# Side-chain replacements in a minibinder against a Streptomyces SEC-C domain protein

An arginine at the end of a helix marked the binding site on the target, a SEC-C domain-containing protein from Streptomyces. Arginine offers a partner both a positively charged tip and a hydrocarbon stem. Beside this one lay a largely nonpolar patch, formed by the same helix, the following loop and a neighbouring strand.

Target sequence: MDRTDRTAPVAPRRACVLFWPPEELARLRSRSPEAAGEYGADHADHTRRVERTLGELSERGVPHLAVGRATVAGLQALAERIDGSADTSDTRSAYADELARTGHTTDWPPPRNGPCWCGSTRKYKKCCGSPSSA

Starting minibinder, 67 residues: NESIIEEFLREFKENAGKMTIEELLKFILYFERRLREQGASEEDIRRFIELFRENFNKHKLRPPGSQ

In silico complex, binder last:
Amino acid sequence: MDRTDRTAPVAPRRACVLFWPPEELARLRSRSPEAAGEYGADHADHTRRVERTLGELSERGVPHLAVGRATVAGLQALAERIDGSADTSDTRSAYADELARTGHTTDWPPPRNGPCWCGSTRKYKKCCGSPSSA
Amino acid sequence: NESIIEEFLREFKENAGKMTIEELLKFILYFERRLREQGASEEDIRRFIELFRENFNKHKLRPPGSQ
Repeated sequence: MDRTDRTAPVAPRRACVLFWPPEELARLRSRSPEAAGEYGADHADHTRRVERTLGELSERGVPHLAVGRATVAGLQALAERIDGSADTSDTRSAYADELARTGHTTDWPPPRNGPCWCGSTRKYKKCCGSPSSA
Repeated sequence: NESIIEEFLREFKENAGKMTIEELLKFILYFERRLREQGASEEDIRRFIELFRENFNKHKLRPPGSQ
């Protein structure tokens, strides 16, 4: 490690939580039931866990939070590139970082009156951002 | 004997780059719970969270490829 890590202006990186759209969570569950179980009992539970995780981190002052829309194919492609297993935390962490680096994320929280990050087309404040959905 | 705070700092330095953000939250909540079990006040917890934020910014939000 040395100071050469300052070769270019640093943009703040995002702390990215993986969100699996319904079809991708189902695909993940088909390939790796144990890994999919870590994301929730069902898709509604998964969605609530993502919002809660981001909220808890925000309450603790973590800046630059984001949601990365995950795909099984994307996770597998990364795993192959780094010669790792798609089922490990190390690989999933690297995948979240890649989504954040390549701009495939939604900043959290989105505008209250803008589309929810989950893809429901509802306003955030009436969807995942509603107190009753937390 | 290593204090809970010292254990947190060592484990965070060694593992934060390998954790998902969800796992990192679980890690922090675990240490918050342990501190409370040892009698930490809410002010002590707030100080722990400040310590977490300083270390998180150093070790997790660094640009890709800057090891």

All structures and outcomes described here were computed from models of the binding interface, and none was measured.

In the starting model, the binder's second helix placed Ile21 against target Ala15, Val17 and Leu57, Leu25 along the target helix, and Glu32 opposite the arginine, Arg60. The third helix brought Phe52 and Phe56 to target Val62. Each design was compared with its parent, the best design up to that point.

1. Replacing Glu32 with Asn and Phe52 with Leu was predicted to be severely damaging. In the parent, Glu32 formed a salt bridge with target Arg60, and Phe52 rested against target Val62. The new binder could not be placed reliably on the target. It had lost both a negative charge and an aromatic ring, and either loss could have been responsible. The starting design remained the parent.

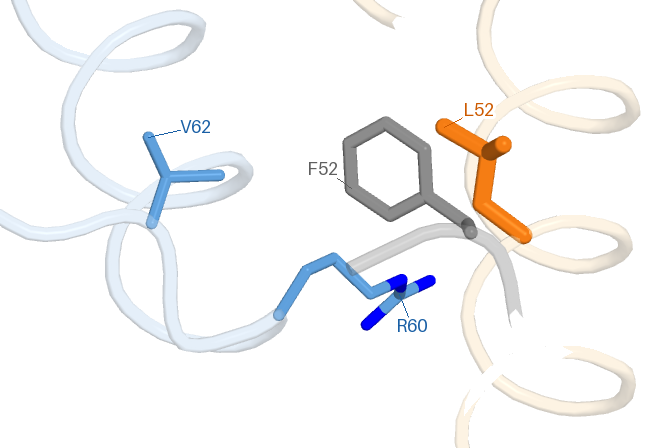
Binder Phe52 to Leu is shown near target Arg60 and Val62, with the old side chain gray, the new one orange and the target residues blue. The close-ups each come from a single predicted structure, whose polar contacts are dashed; the discussion ignores those that don't recur across predictions.

2. Glu22 to Arg, in the second helix, was predicted to be strongly damaging. The glutamate had lain against target Val17, whereas the arginine met target Tyr39, and neighbouring binder Glu23 lost its salt bridge to target Arg92. A long, positive side chain may have been hard to accommodate beside the target strand. The replacement was discarded.

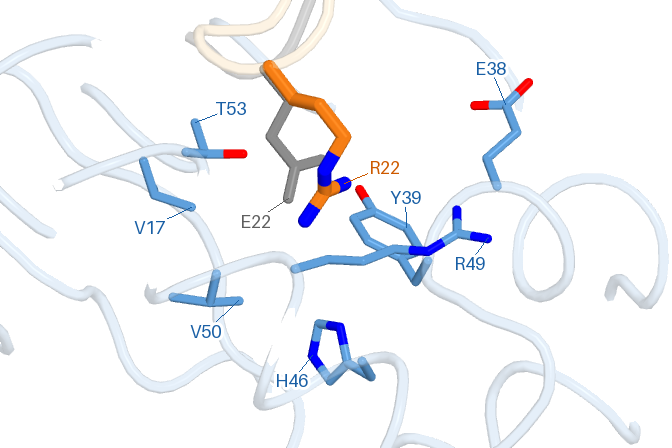
Binder Glu22 to Arg is shown among target residues including Val17, Glu38, Tyr39 and Arg49.

3. On its own, Glu32 to Asp was predicted to be highly damaging. Where the parent had a salt bridge to target Arg60, this design had no dependable binding arrangement at all. Aspartate keeps the negative charge but is shorter by a methylene group, which suggested that the carboxylate needed the full reach of glutamate. Glu32 was retained.

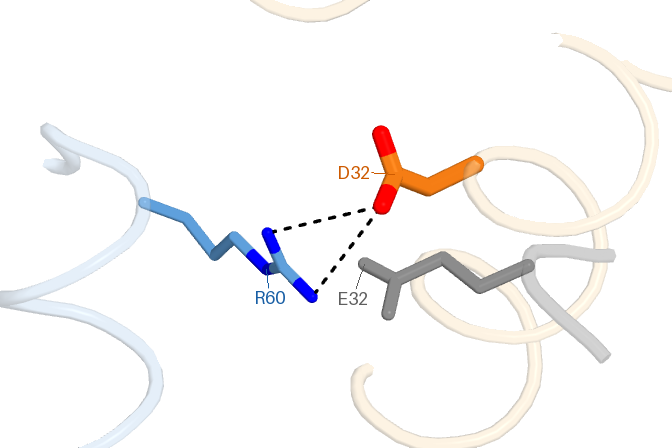
Binder Glu32 to Asp is shown opposite target Arg60.

4. Glu22 to Gln and Glu32 to Gln together were predicted to be severely damaging. The glutamates had contacted target Val17 and Arg60, respectively, but the position of the new binder was too uncertain for contacts to be assigned. Glutamine has the length of glutamate without its charge, so loss of the Arg60 salt bridge was a plausible cause, although position 22 could also have contributed. Neither replacement was kept.

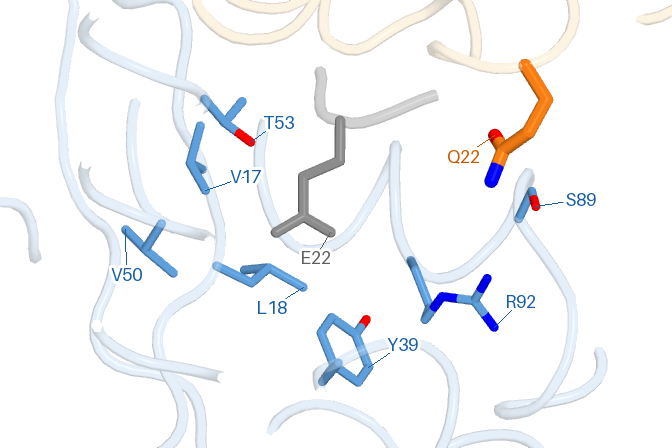
Binder Glu22 to Gln is overlaid on the parent's pose near target Val17, Leu18, Tyr39 and Thr53.

5. Ile28 to Val, in the second helix, was predicted to be advantageous. Both side chains only grazed target Arg60, so the direct contact did not explain the gain. Elsewhere, binder Phe52 came to rest on Arg60, a backbone hydrogen bond to target Arg13 passed from binder Arg62 to binder Lys60, and binder Pro64 lost its contact with Arg13. Removing a methyl group may have let the helices settle a little differently. This design became the parent.

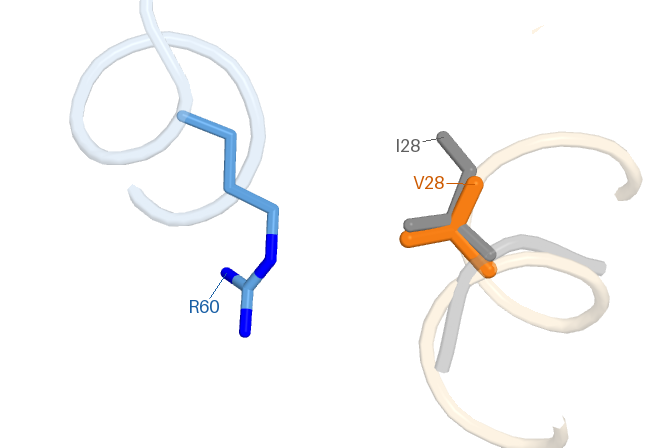
Binder Ile28 to Val is shown beside target Arg60.

6. His59 to Tyr, in the third helix, was predicted to be tolerated, with no clear gain or loss. Histidine had only brushed target Arg13, and tyrosine found no consistent partner. The position apparently lay too far toward the rim for a larger ring to matter. The parent kept His59.

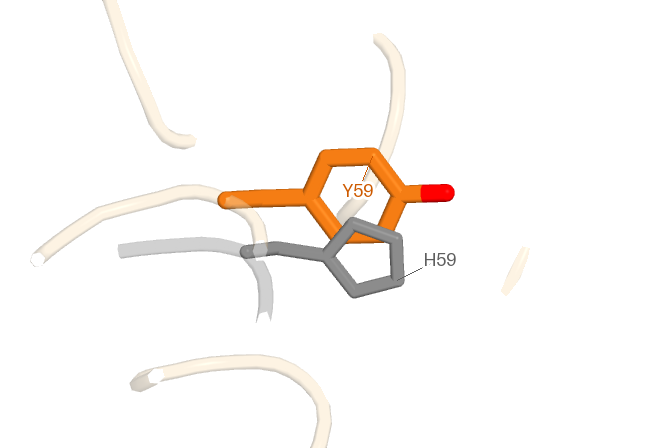
Binder His59 to Tyr is shown with no target residue near enough to be drawn.

7. The replacement of Glu32 with Trp was predicted to be very damaging. The charge that had paired with target Arg60 was gone, and no reliable complex emerged. Tryptophan can stack against arginine, but its bulky ring evidently offered no substitute here. Taken with the Asn, Asp and Gln designs, the result suggested a need for both charge and reach, and the parent was unchanged.

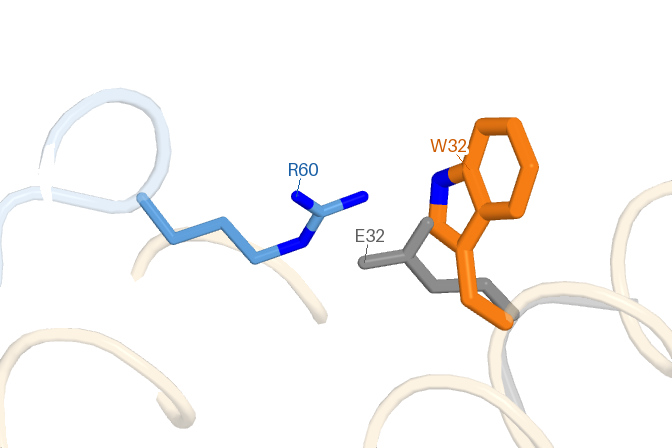
Binder Glu32 to Trp is overlaid on the parent's pose beside target Arg60.

8. Gly17 to Arg combined with Ile21 to Leu was predicted to be advantageous. In the first helix, Gly17 had made only glancing contact with target Asp90 and Ser93, whereas Arg17 formed a backbone hydrogen bond to Ser93. Leu21 kept the isoleucine's contacts with target Ala15, Val17 and Leu57 and also reached Cys16. Binder Pro63 gained contact with target Arg13, while Thr20 left target Ser93 and Glu22 lost a hydrogen bond to the backbone of target Leu18. Leucine branches farther from the backbone than isoleucine and may have fitted the nonpolar patch better, but the benefit could not be assigned to either replacement alone. Both were carried forward with Val28 in the new parent.

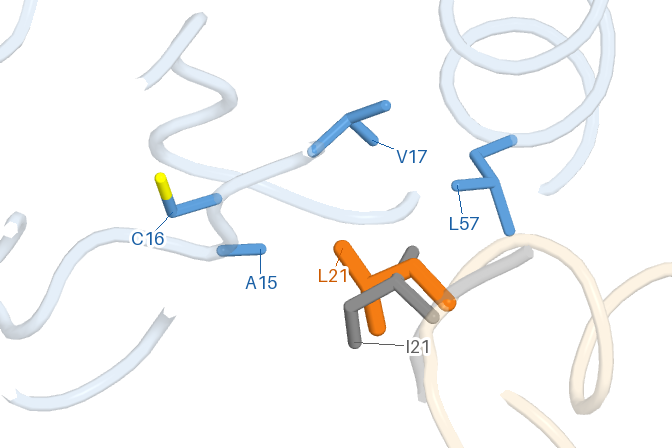
Binder Ile21 to Leu is shown against target Ala15, Cys16, Val17 and Leu57.

9. A design with Glu22 to Met and Glu23 to Asp was predicted to be tolerated, about level with the parent. Glu22 had by now only marginal contacts, whereas methionine lay against target Val17, Arg49, Val50 and Thr53. Asp23 preserved the hydrogen bond to target Ser89 but sat near the like charge of target Glu38. Binder Lys18 and Thr20 also gained backbone hydrogen bonds to Ser89. The added contacts brought no net benefit, for reasons the model did not make clear, and neither replacement was adopted.

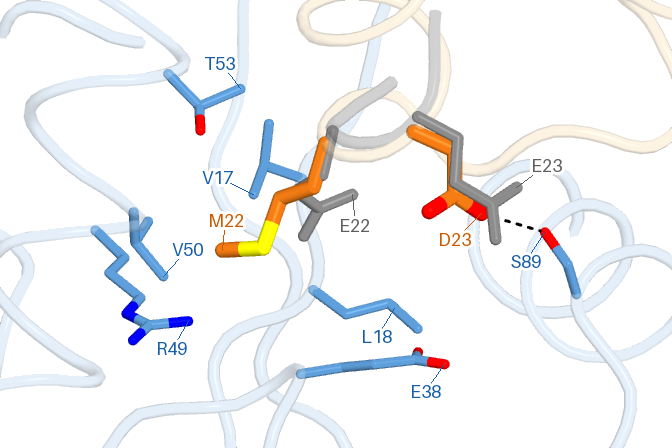
Binder Glu22 to Met and Glu23 to Asp are shown with target residues including Val17, Glu38, Val50, Thr53 and Ser89.

10. Ile49 to Gln, in the third helix, was predicted to be tolerated and essentially neutral. Each side chain leaned on target Arg60. The methylene groups of glutamine could probably supply much the same contact as isoleucine, so this position did not seem to require a wholly nonpolar residue. The parent retained Ile49.

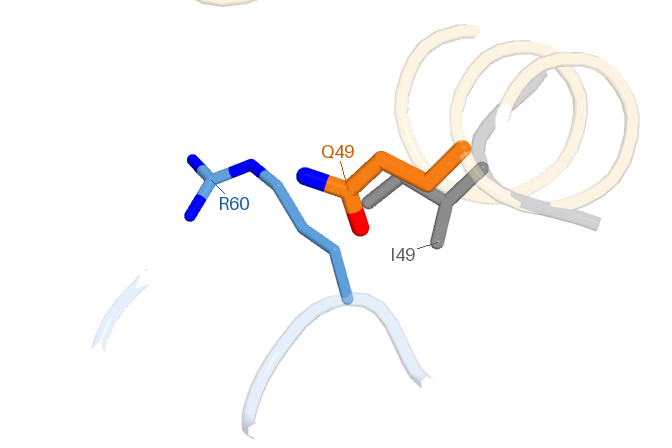
Binder Ile49 to Gln is shown alongside target Arg60.

11. Changing Glu23 to Arg and Arg53 to Lys was predicted to be tolerated, without improvement. Arg23 touched target Ser89 in place of the former hydrogen bond and formed a salt bridge with target Glu38, but it also approached the positive target Arg92. Lys53, in the third helix, kept the contact with target Gly61 and added Arg60. With target charges of both signs near position 23, attraction and repulsion may have roughly cancelled. The parent stayed as it was.

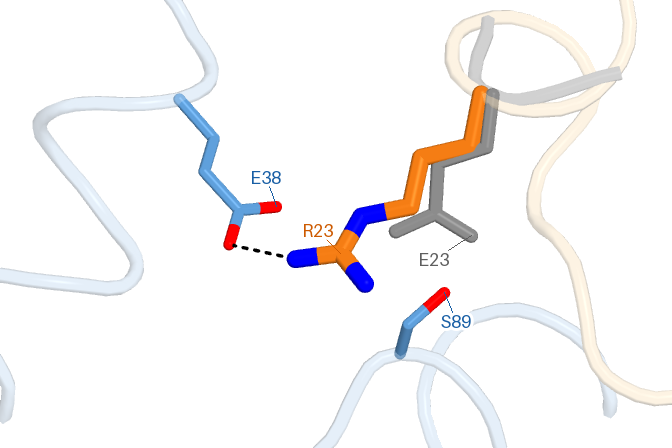
Binder Glu23 to Arg is shown near target Glu38 and Ser89.

12. Leu21 to Ala, paired with Pro63 to Phe, was predicted to be damaging. Alanine scarcely reached the patch around target Cys16, Val17 and Leu57 that leucine had covered. In the binder's tail, Phe63 kept the contact with target Arg13 and added Pro12. Binder Arg17 lost its hydrogen bond to target Ser93, although Thr20 regained contact there. Poorer coverage of the nonpolar patch seemed the likelier cause, but the two replacements were not tested separately. Both were dropped.

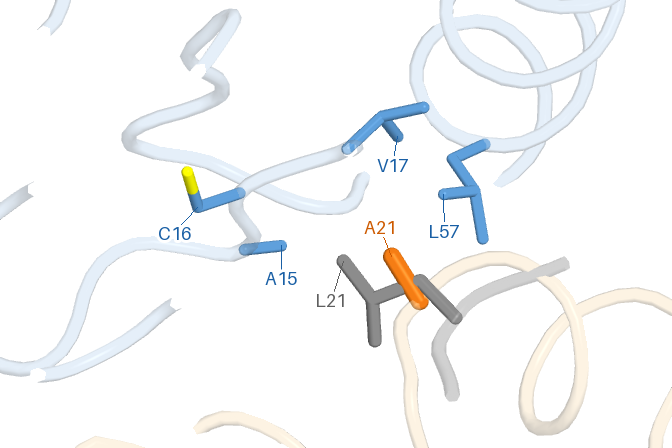
Binder Leu21 to Ala is shown with target Ala15, Cys16, Val17 and Leu57.

13. Leu25 to Val was predicted to be tolerated, making little difference. The shorter side chain, in the second helix, still met target Glu56 and Leu57 but no longer reached Thr53, and binder Thr20 shifted from target Arg92 to Ser89. A smaller nonpolar residue apparently covered enough of the target helix. With nothing gained, Leu25 remained.

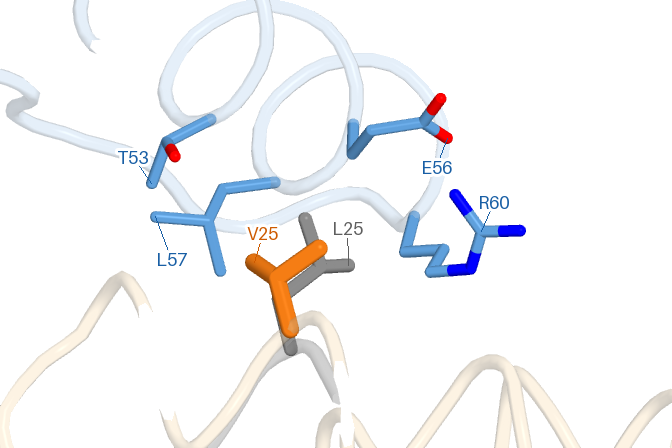
Binder Leu25 to Val is shown beside target Thr53, Glu56, Leu57 and Arg60.

14. Made alone, Glu23 to Asp was predicted to be tolerated, with no appreciable change. The hydrogen bond to target Ser89 survived, binder Lys18 gained a backbone hydrogen bond to that serine, and Thr20 touched target Ser93. The same shortening that had been so costly at position 32 thus had little effect here, perhaps because the serine was within reach of either acid. The replacement was not carried forward.

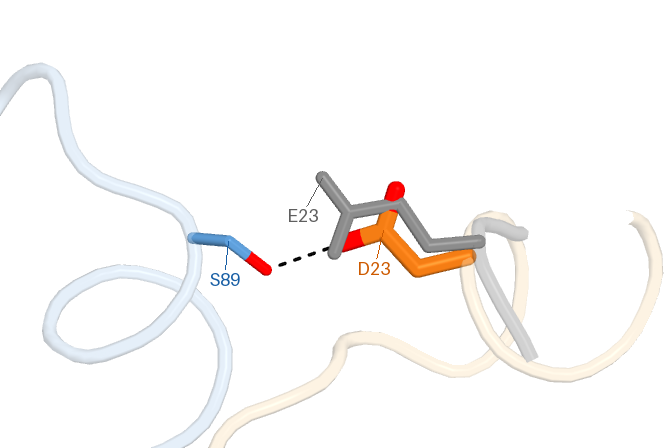
Binder Glu23 to Asp is shown next to target Ser89.

15. Leu21 to Arg together with Ile49 to Thr was predicted to be severely damaging. In the parent, Leu21 covered the target's nonpolar patch and Ile49 touched target Arg60, but the new design had no trustworthy placement. Burying a charge among nonpolar groups carries a high cost in lost hydration, which made Arg21 the more probable cause, though an effect of Thr49 could not be excluded. The parent was retained.

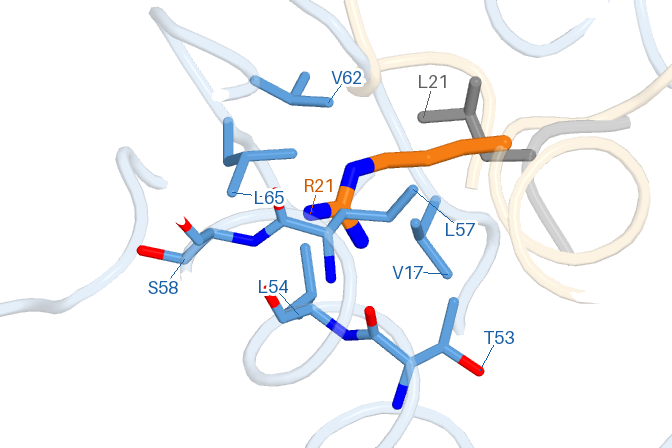
Binder Leu21 to Arg is overlaid on the parent's pose among target residues including Val17, Leu54, Leu57 and Val62.

16. Leu29 to Met, in the second helix, was predicted to be tolerated, leaving the design comparable to its parent. Leucine had only skimmed target Arg60, whereas methionine lay against it, and binder Leu25 now did so too. Further packing around an arginine that was already well surrounded seemed to add little. Leu29 was kept.

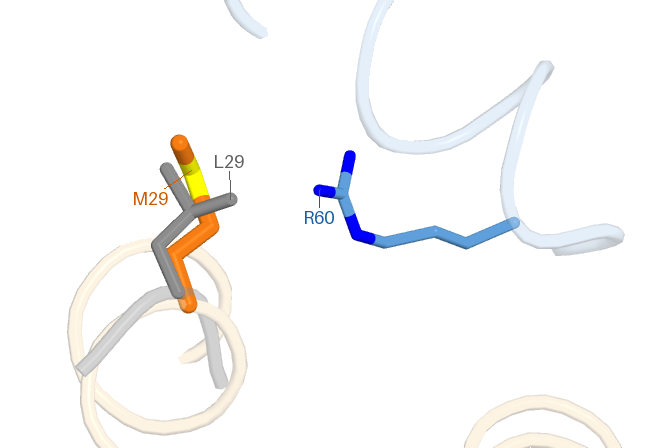
Binder Leu29 to Met is shown near target Arg60.

17. The single replacement Leu21 to Gln was predicted to be strongly damaging. In place of leucine's packing with target Ala15, Cys16, Val17 and Leu57, glutamine made a hydrogen bond to the backbone of target Leu18. The binder shifted on the target, and its Pro63 lost contact with target Arg13. Because glutamine is close to leucine in size, the result suggested that this position needed nonpolar character, for which a new hydrogen bond could not compensate. The replacement was rejected.

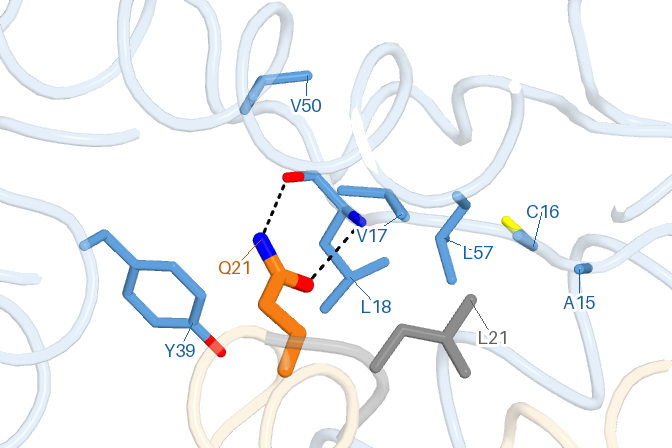
Binder Leu21 to Gln is shown with target residues including Ala15, Val17, Leu18 and Leu57.

The best design overall was design 8, which carried Gly17 to Arg, Ile21 to Leu and Ile28 to Val. It was predicted to be far better than the starting binder, and its interface was modelled with confidence.

Final sequence: NESIIEEFLREFKENARKMTLEELLKFVLYFERRLREQGASEEDIRRFIELFRENFNKHKLRPPGSQ

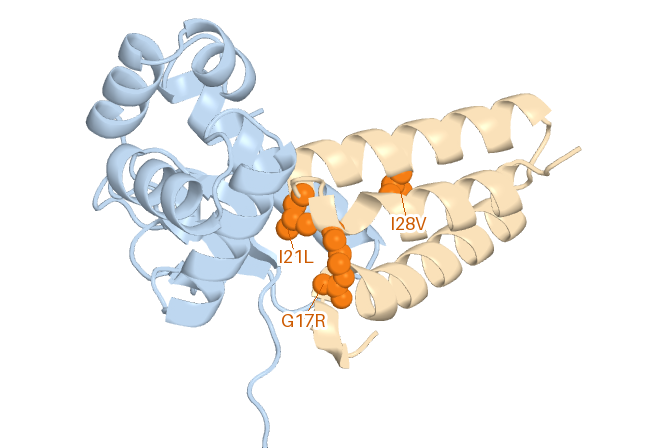
The final complex is shown with the target pale blue, the binder pale orange and the side chains that differ from the start as orange spheres.

For this target, the predictions favored a binder anchored at positions 21 and 32. Position 21 called for a sizeable aliphatic side chain, leucine in the best design, against target Ala15, Cys16, Val17 and Leu57. Position 32 called for glutamate, apparently for both its charge and its reach toward target Arg60. Around these anchors, binder Leu25 covered the target helix, Phe52 and Phe56 met target Val62, and Arg17, Met19 and Lys60 hydrogen-bonded to target Ser93, although most of these contacts were not tested individually. Valine was preferred to isoleucine at position 28.

Binder positions 23, 25, 29, 49, 53 and 59 accepted the alternatives tried, and extra contacts there brought no predicted gain. The predictions argued against a small, polar or charged residue at position 21, against arginine at position 22, and against shortening or neutralizing the glutamate at position 32.